Nanobody variants against the Stress responsive A/B Barrel Domain

Target, the Stress responsive A/B Barrel Domain: MVKHIIIWTLQDKCFGPNLVTIKENMKSRLEALNGQIPGLQSIEVHTDCFSSSNGDVVMEAVFDDEDAVKSYKQNELRLEATKDVVVPFVDTTTHVEFEL

Starting nanobody, numbered sequentially rather than by an antibody scheme: EVQLVESGGGLVQAGGSLRLSCAASGFIADIALTGWYRQAPGKQRVVVASITEGGITLYSNSVKGRFTISRDNAKNTVYLQMNSLKPEDTAVYYCAKQEFSYSSWTYRKYDYWGQGTQVTVSS

Computed backbone of the complex, before any changes:
Amino acid sequence: MVKHIIIWTLQDKCFGPNLVTIKENMKSRLEALNGQIPGLQSIEVHTDCFSSSNGDVVMEAVFDDEDAVKSYKQNELRLEATKDVVVPFVDTTTHVEFEL
Amino acid sequence: EVQLVESGGGLVQAGGSLRLSCAASGFIADIALTGWYRQAPGKQRVVVASITEGGITLYSNSVKGRFTISRDNAKNTVYLQMNSLKPEDTAVYYCAKQEFSYSSWTYRKYDYWGQGTQVTVSS
């Protein structure tokens, strides 16, 4: 099994009152991919990071194998979700992948 | 080559309305977000309203309920309807579009900005 972790920082703190809605949309849309993508075992999104954190949103995903991760990255449902709720709002992205 | 052109600004009395337009003069392949921003004198440029390619709309708290962002795909134009205008809404208003790249997990920053249109609300 392979773990895939993404840490995002969000663009422009001037989003202010929208920030909660943006994070809720990211969590809801990404977690809705559960059960929809072959080889994806689970996605969990955390939007309530402690103030000591230097990242804003964390996605943790578990896949069957490395081929499942590659297929996920090209999956149309995943691409459509990230294009709509992630891409417009993200400043930086850090990701790691490792075998469990 | 792509240029964004804002129009519809001007001088208006408090309580009045204006409709801003943002027209693109070229083709942008994959737009993730279009937004309206404003900059008051001596202040930072801040987001006012945004619309995603999928149609999700977001508003700053100061304009929620008074402003409406919309899109006319046939005219390749995005609008900002501004109602119940207040002197605090006085600013240069900019539109911006963000392009998406499929080549990697890397996301692109805003790629295109207009030159701005002045909105002045008198008391």

All structures and binding outcomes here were predicted, not measured.

The first step was A32->V/Y102->D. In the starting binder, A32 of CDR1 lay against target P88, and Y102 of CDR3 against target L79. Following these changes, the target was predicted to be bound about as well as before, so the start remained the current lead. V32 reached target K83, V87 and P88, while D102 made no lasting contact. Either the gain offset the loss or neither mattered much.

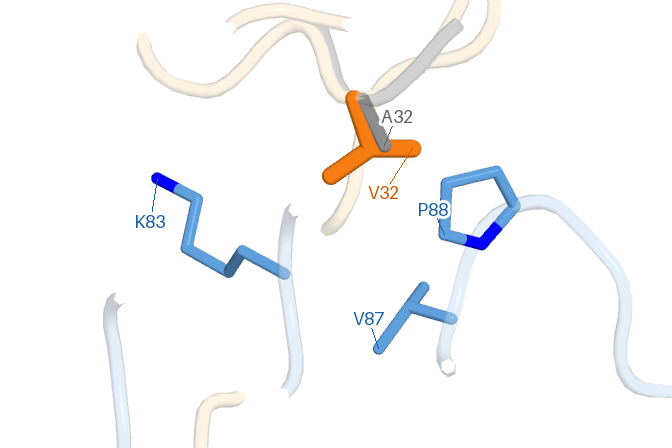
A32->V beside target K83, V87 and P88, with the old side chain gray, the new one orange and target residues blue. Dashes in these pictures mark polar contacts in a single prediction; only those that persist from model to model count as bonds in the text.

T52->K/L58->N altered CDR2, where T52 hydrogen-bonded to target D84 and touched F89, and L58 rested on target N18, I22 and F89. In this mutant, predicted binding was diminished, and the pair was dropped. The binder could not be placed reliably. Both changes put more polar groups near target F89, which may have spoiled hydrophobic packing.

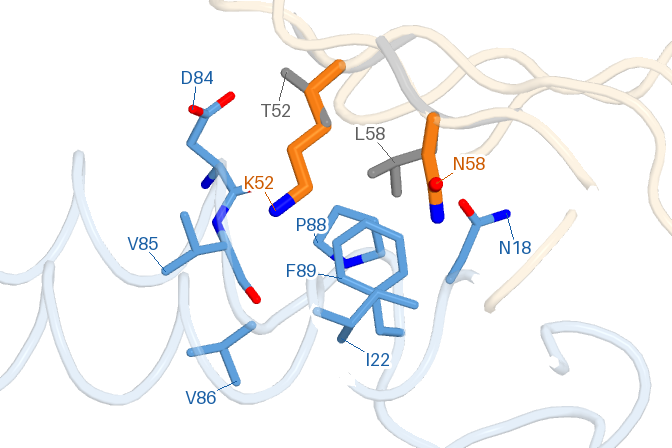
T52->K/L58->N laid onto the earlier pose, near target N18, I22, D84 and F89.

Next came Y59->P/Y107->N. The backbone of Y59 in CDR2 hydrogen-bonded to target N18, and Y107 in CDR3 leaned on target V87. Introducing the pair left predicted affinity about unchanged, and it was not kept. The binder shifted, with N107 meeting target D91, and lost packing against target F15 and R78. P59 retained the backbone bond, suggesting that this bond did not need the tyrosine ring.

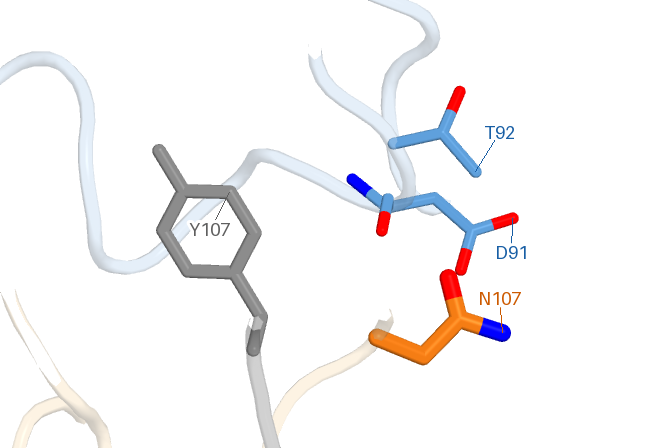
Y107->N near target D91 and T92, with the old binder laid onto the new pose.

A32->D/K109->R replaced the alanine beside target P88 and a CDR3 lysine with no stable target contact. With these changes, the binder was expected to bind more avidly, and it became the current lead. R109 hydrogen-bonded to target Q11, whereas D32 had no steady partner. Binder I31 and I56 gained packing on target K83 and D84 respectively, binder Q98 bonded to target K13, and binder F100 left target K83. Arginine's longer reach and extra hydrogen-bond donors may have helped, but neither change was tested alone.

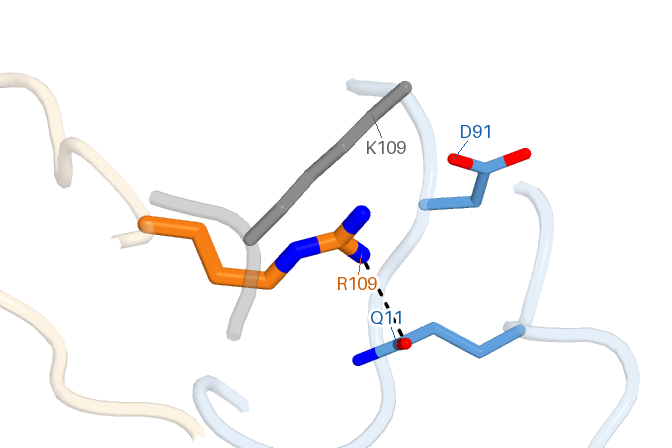
K109->R with target Q11 and D91.

The following step, G54->N/R109->S, changed a CDR2 glycine whose backbone bonded to target D84, along with the arginine bonded to target Q11. With both in place, computed binding was far weaker than for the current lead, which was retained. No dependable pose emerged. Glycine may have allowed a backbone shape that asparagine strained, and serine was probably too short to reach target Q11.

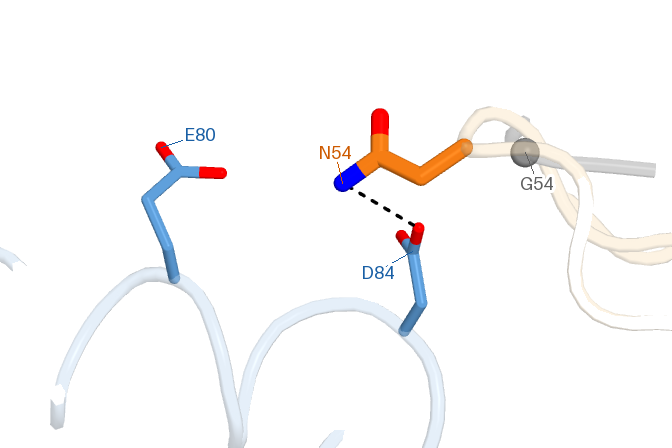
G54->N with target E80 and D84.

Y59->N/F100->N exchanged two aromatic residues: Y59, with its backbone bond to target N18, and F100 of CDR3, which covered target V87 and P88. According to the model, the pair likely diminished binding greatly, and it was set aside. The binding geometry was uncertain. Since position 59 had tolerated proline, losing the ring at 100 from a nonpolar patch seemed the likelier cause.

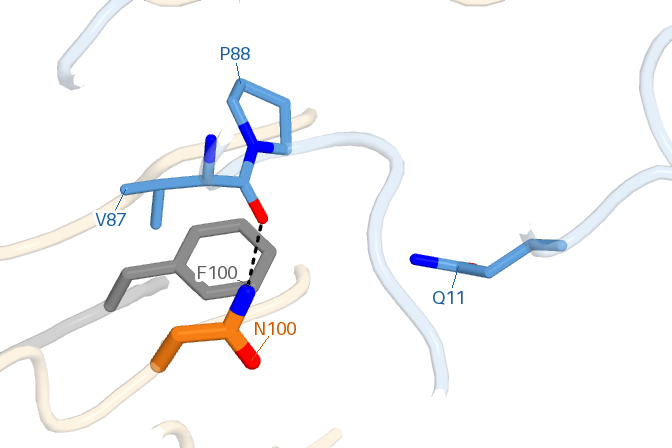
F100->N with target Q11, V87 and P88.

In G55->Y/Q98->W, the CDR2 glycine had only grazed target D84, while the CDR3 glutamine had hydrogen-bonded to target Q11 and K13. Following this step, the target was predicted to be bound far worse than by the current lead, which stood. The model settled on no clear arrangement. Tryptophan could hardly reproduce the amide's hydrogen bonds, and either new ring may have crowded the interface.

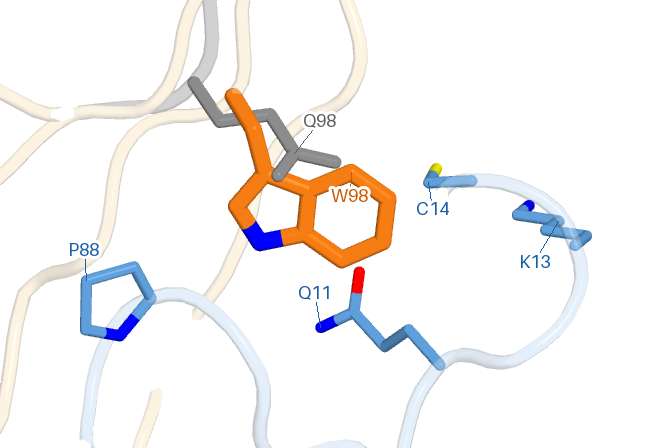
Q98->W with target Q11, K13, C14 and P88.

E53->K/Y107->W involved a CDR2 glutamate that brushed target D84 and the tyrosine on target V87. The mutant showed greatly enhanced binding in the prediction and became the current lead. K53 still only brushed target D84, and W107 stayed on target V87. Binder I56 added contacts with target V85 and F89, and binder L58 with target K13. Reversing a negative charge near an aspartate may have relieved repulsion, and the larger ring may have packed better, but their shares could not be separated.

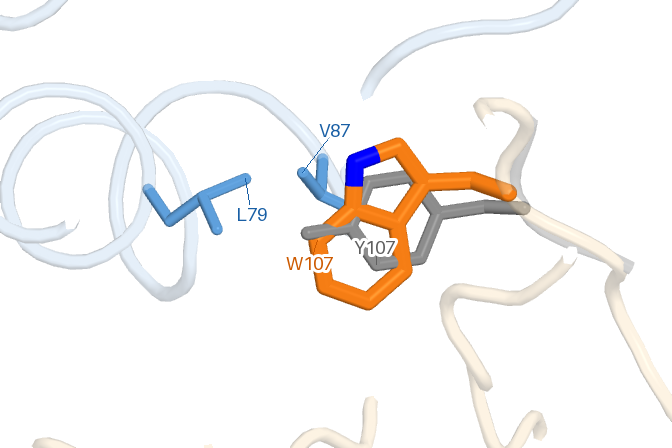
Y107->W with target L79 and V87.

I31->V/W105->G shortened I31 of CDR1, which touched target K83, and removed a CDR3 ring that lay against target Q74. Introducing them left modelled affinity essentially where it was, and the current lead was unchanged. V31 contacted target K83, V87 and P88, G105 scarcely reached target Q74, and framework N61 lost target P17. The valine's wider contacts possibly made up for the missing ring.

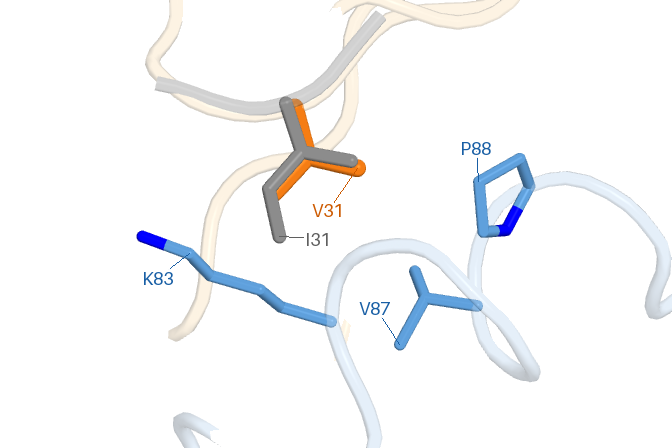
I31->V with target K83, V87 and P88.

Before L58->H/Y102->T, the leucine sat among target K13, N18, I22 and F89, and the tyrosine touched target L79 and bonded to the backbone of target K73. With this pair, the binder was expected to bind far less avidly, and neither change was kept. The pose moved. H58 held the leucine's partners except target K13, which also lost binder L33, Y37 and V47, and T102 made no steady contact. A new salt bridge from binder R109 to target D91 evidently did not compensate. The more polar histidine may have fitted the leucine's site poorly, though the lost tyrosine could also have contributed.

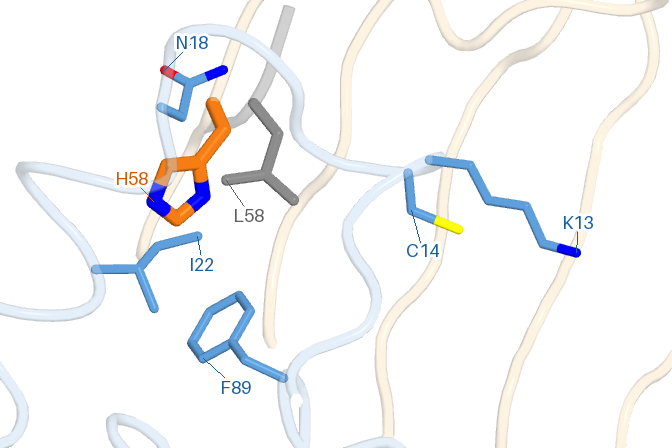
L58->H with target K13, N18, I22 and F89.

F100->W/W107->L enlarged the CDR3 ring over target V87 and P88 and shrank the residue at 107, also on target V87. With these in place, predicted binding was stronger than for the current lead, and the variant took over. Both positions kept their partners. Binder D30 gained a salt bridge to target K83 and binder I31 reached target V87, while the hydrogen bonds from binder Y102 and R109 were lost. Redistributing hydrophobic bulk may have let CDR1 settle against the target helix.

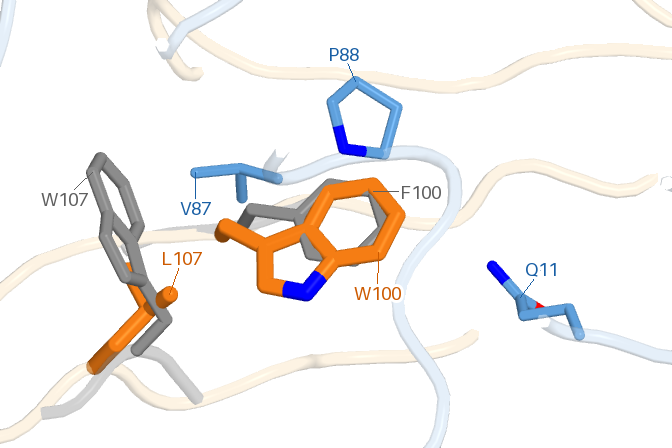
F100->W/W107->L with target Q11, V87 and P88.

I31->Q/T57->L changed the isoleucine now lying across target K83, V87 and P88, and a CDR2 threonine that skimmed target N18. By the model's account, this likely weakened binding sharply, and it was not carried forward. There was no trustworthy pose to inspect. A polar amide probably suited the valine and proline surface poorly, although an effect of L57 could not be excluded.

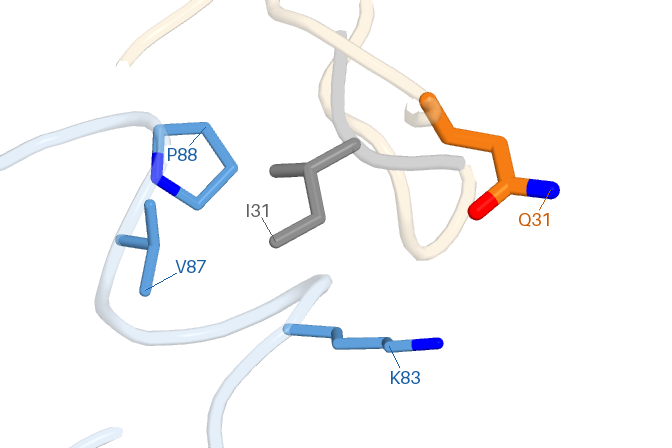
I31->Q laid onto the earlier pose, near target K83, V87 and P88.

I31->F/T52->V varied the same isoleucine together with T52, which bonded to target D84 and lay against target P88 and F89. Following these changes, the target was predicted to be bound much worse than by the current lead, which stayed. The binder's placement was unresolved. Valine matched threonine in size but lacked its hydroxyl, so it may have forfeited the bond to target D84, and phenylalanine may have been too bulky at 31.

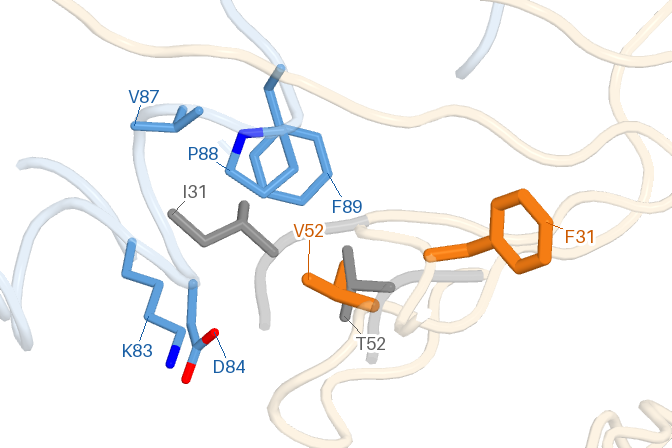
I31->F/T52->V with target K83, D84, V87, P88 and F89.

I31->V/W105->G was then applied to the current lead carrying W100 and L107, in which I31 touched target K83, V87 and P88 and W105 touched target Q74. This mutant's computed binding was greatly diminished, and it was discarded. Neither new residue held a steady contact, and binder Y102 lost target L79. The same pair had been tolerated earlier, so the changes at 100 and 107 had apparently made the binder more dependent on I31, W105 or both.

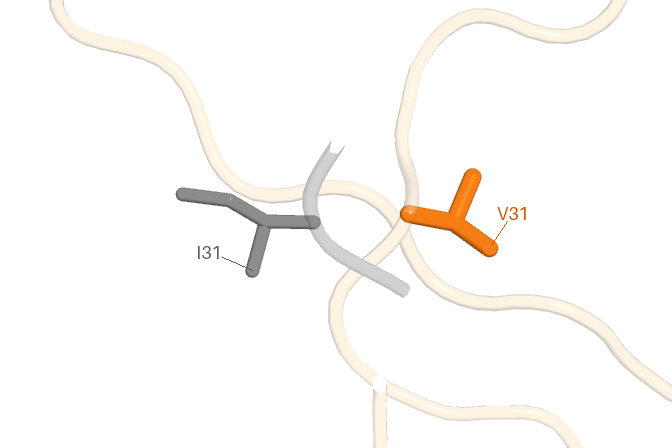
I31->V, with the old binder laid onto the new pose.

L58->S/Y102->D replaced the leucine among target K13, N18, I22 and F89 and the tyrosine on target L79. Introducing the pair decreased predicted affinity steeply, leaving the current lead as it was. No reliable complex was obtained. D102 had been tolerated in the first step, while every variant lacking L58 had fared worse, so losing the leucine was the more plausible cause, though it was never changed alone.

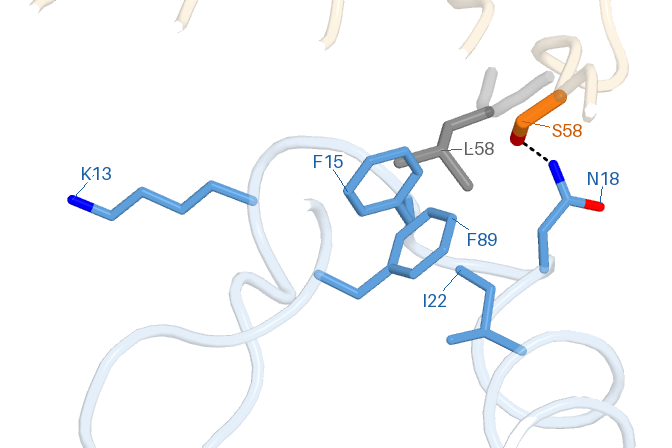
L58->S with target K13, N18, I22 and F89.

D30->W/T52->Y put large aromatic residues in place of the CDR1 aspartate paired with target K83 and the threonine contacting target D84, P88 and F89. With them, the binder was expected to bind much less avidly than the current lead, and they were not kept. The pose could not be assigned with confidence. Tryptophan could not form the salt bridge, and tyrosine probably overfilled the threonine's space.

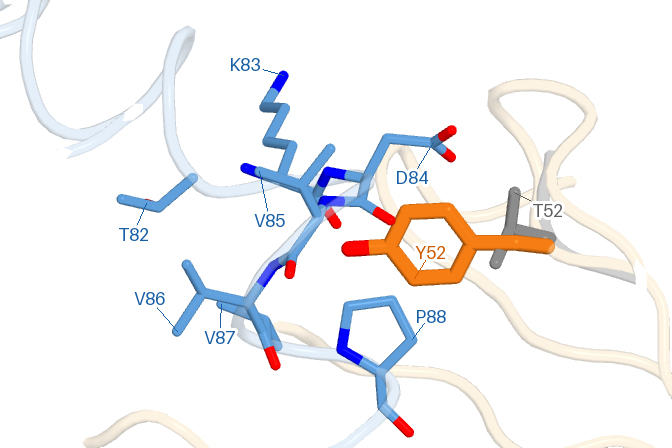
T52->Y laid onto the earlier pose, near target K83, D84, V87 and P88.

The best design overall carried A32->D/E53->K/F100->W/Y107->L/K109->R and was predicted to bind far better than the start.

Final nanobody: EVQLVESGGGLVQAGGSLRLSCAASGFIADIDLTGWYRQAPGKQRVVVASITKGGITLYSNSVKGRFTISRDNAKNTVYLQMNSLKPEDTAVYYCAKQEWSYSSWTLRRYDYWGQGTQVTVSS

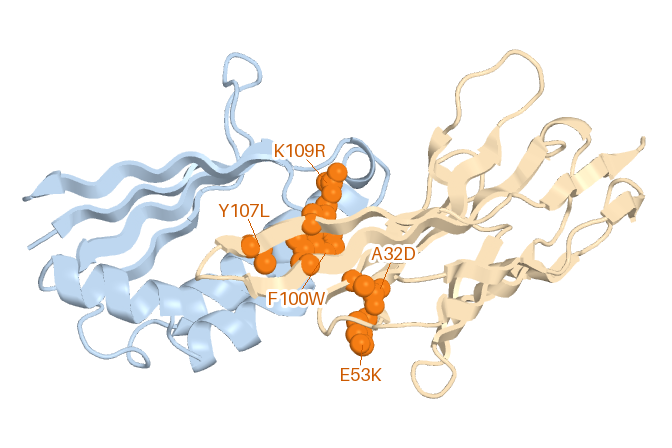
The final complex, with the target pale blue, the binder pale orange and side chains that differ from the start as orange spheres.

Taken together, the predictions favored hydrophobic cover for the target's helical V87, P88 and F89, supplied by binder I31, L33, I56, L58, W100 and L107. Leucine at 58, which also reached target K13, N18 and I22, an aromatic ring at 100, and a small hydroxyl-bearing residue at 52 appeared especially useful, while 107 accepted varied side chains. Polar contacts surrounded this patch: binder D30 with target K83, binder T52 and the G54 backbone with target D84, binder Y37 and Q98 with target K13, and the backbone of binder Y59 with target N18. Lysine at 53, near target D84, and arginine at 109 each accompanied a predicted gain.

Because all changes came in pairs, these preferences remained inferences. The predictions argued against polar replacements at 58 or 100, glutamine or phenylalanine at 31, replacing T52 or G54, and bulky rings at 30, 55 or 98. Once W100 and L107 were present, they also favored keeping the full side chains of I31 and W105.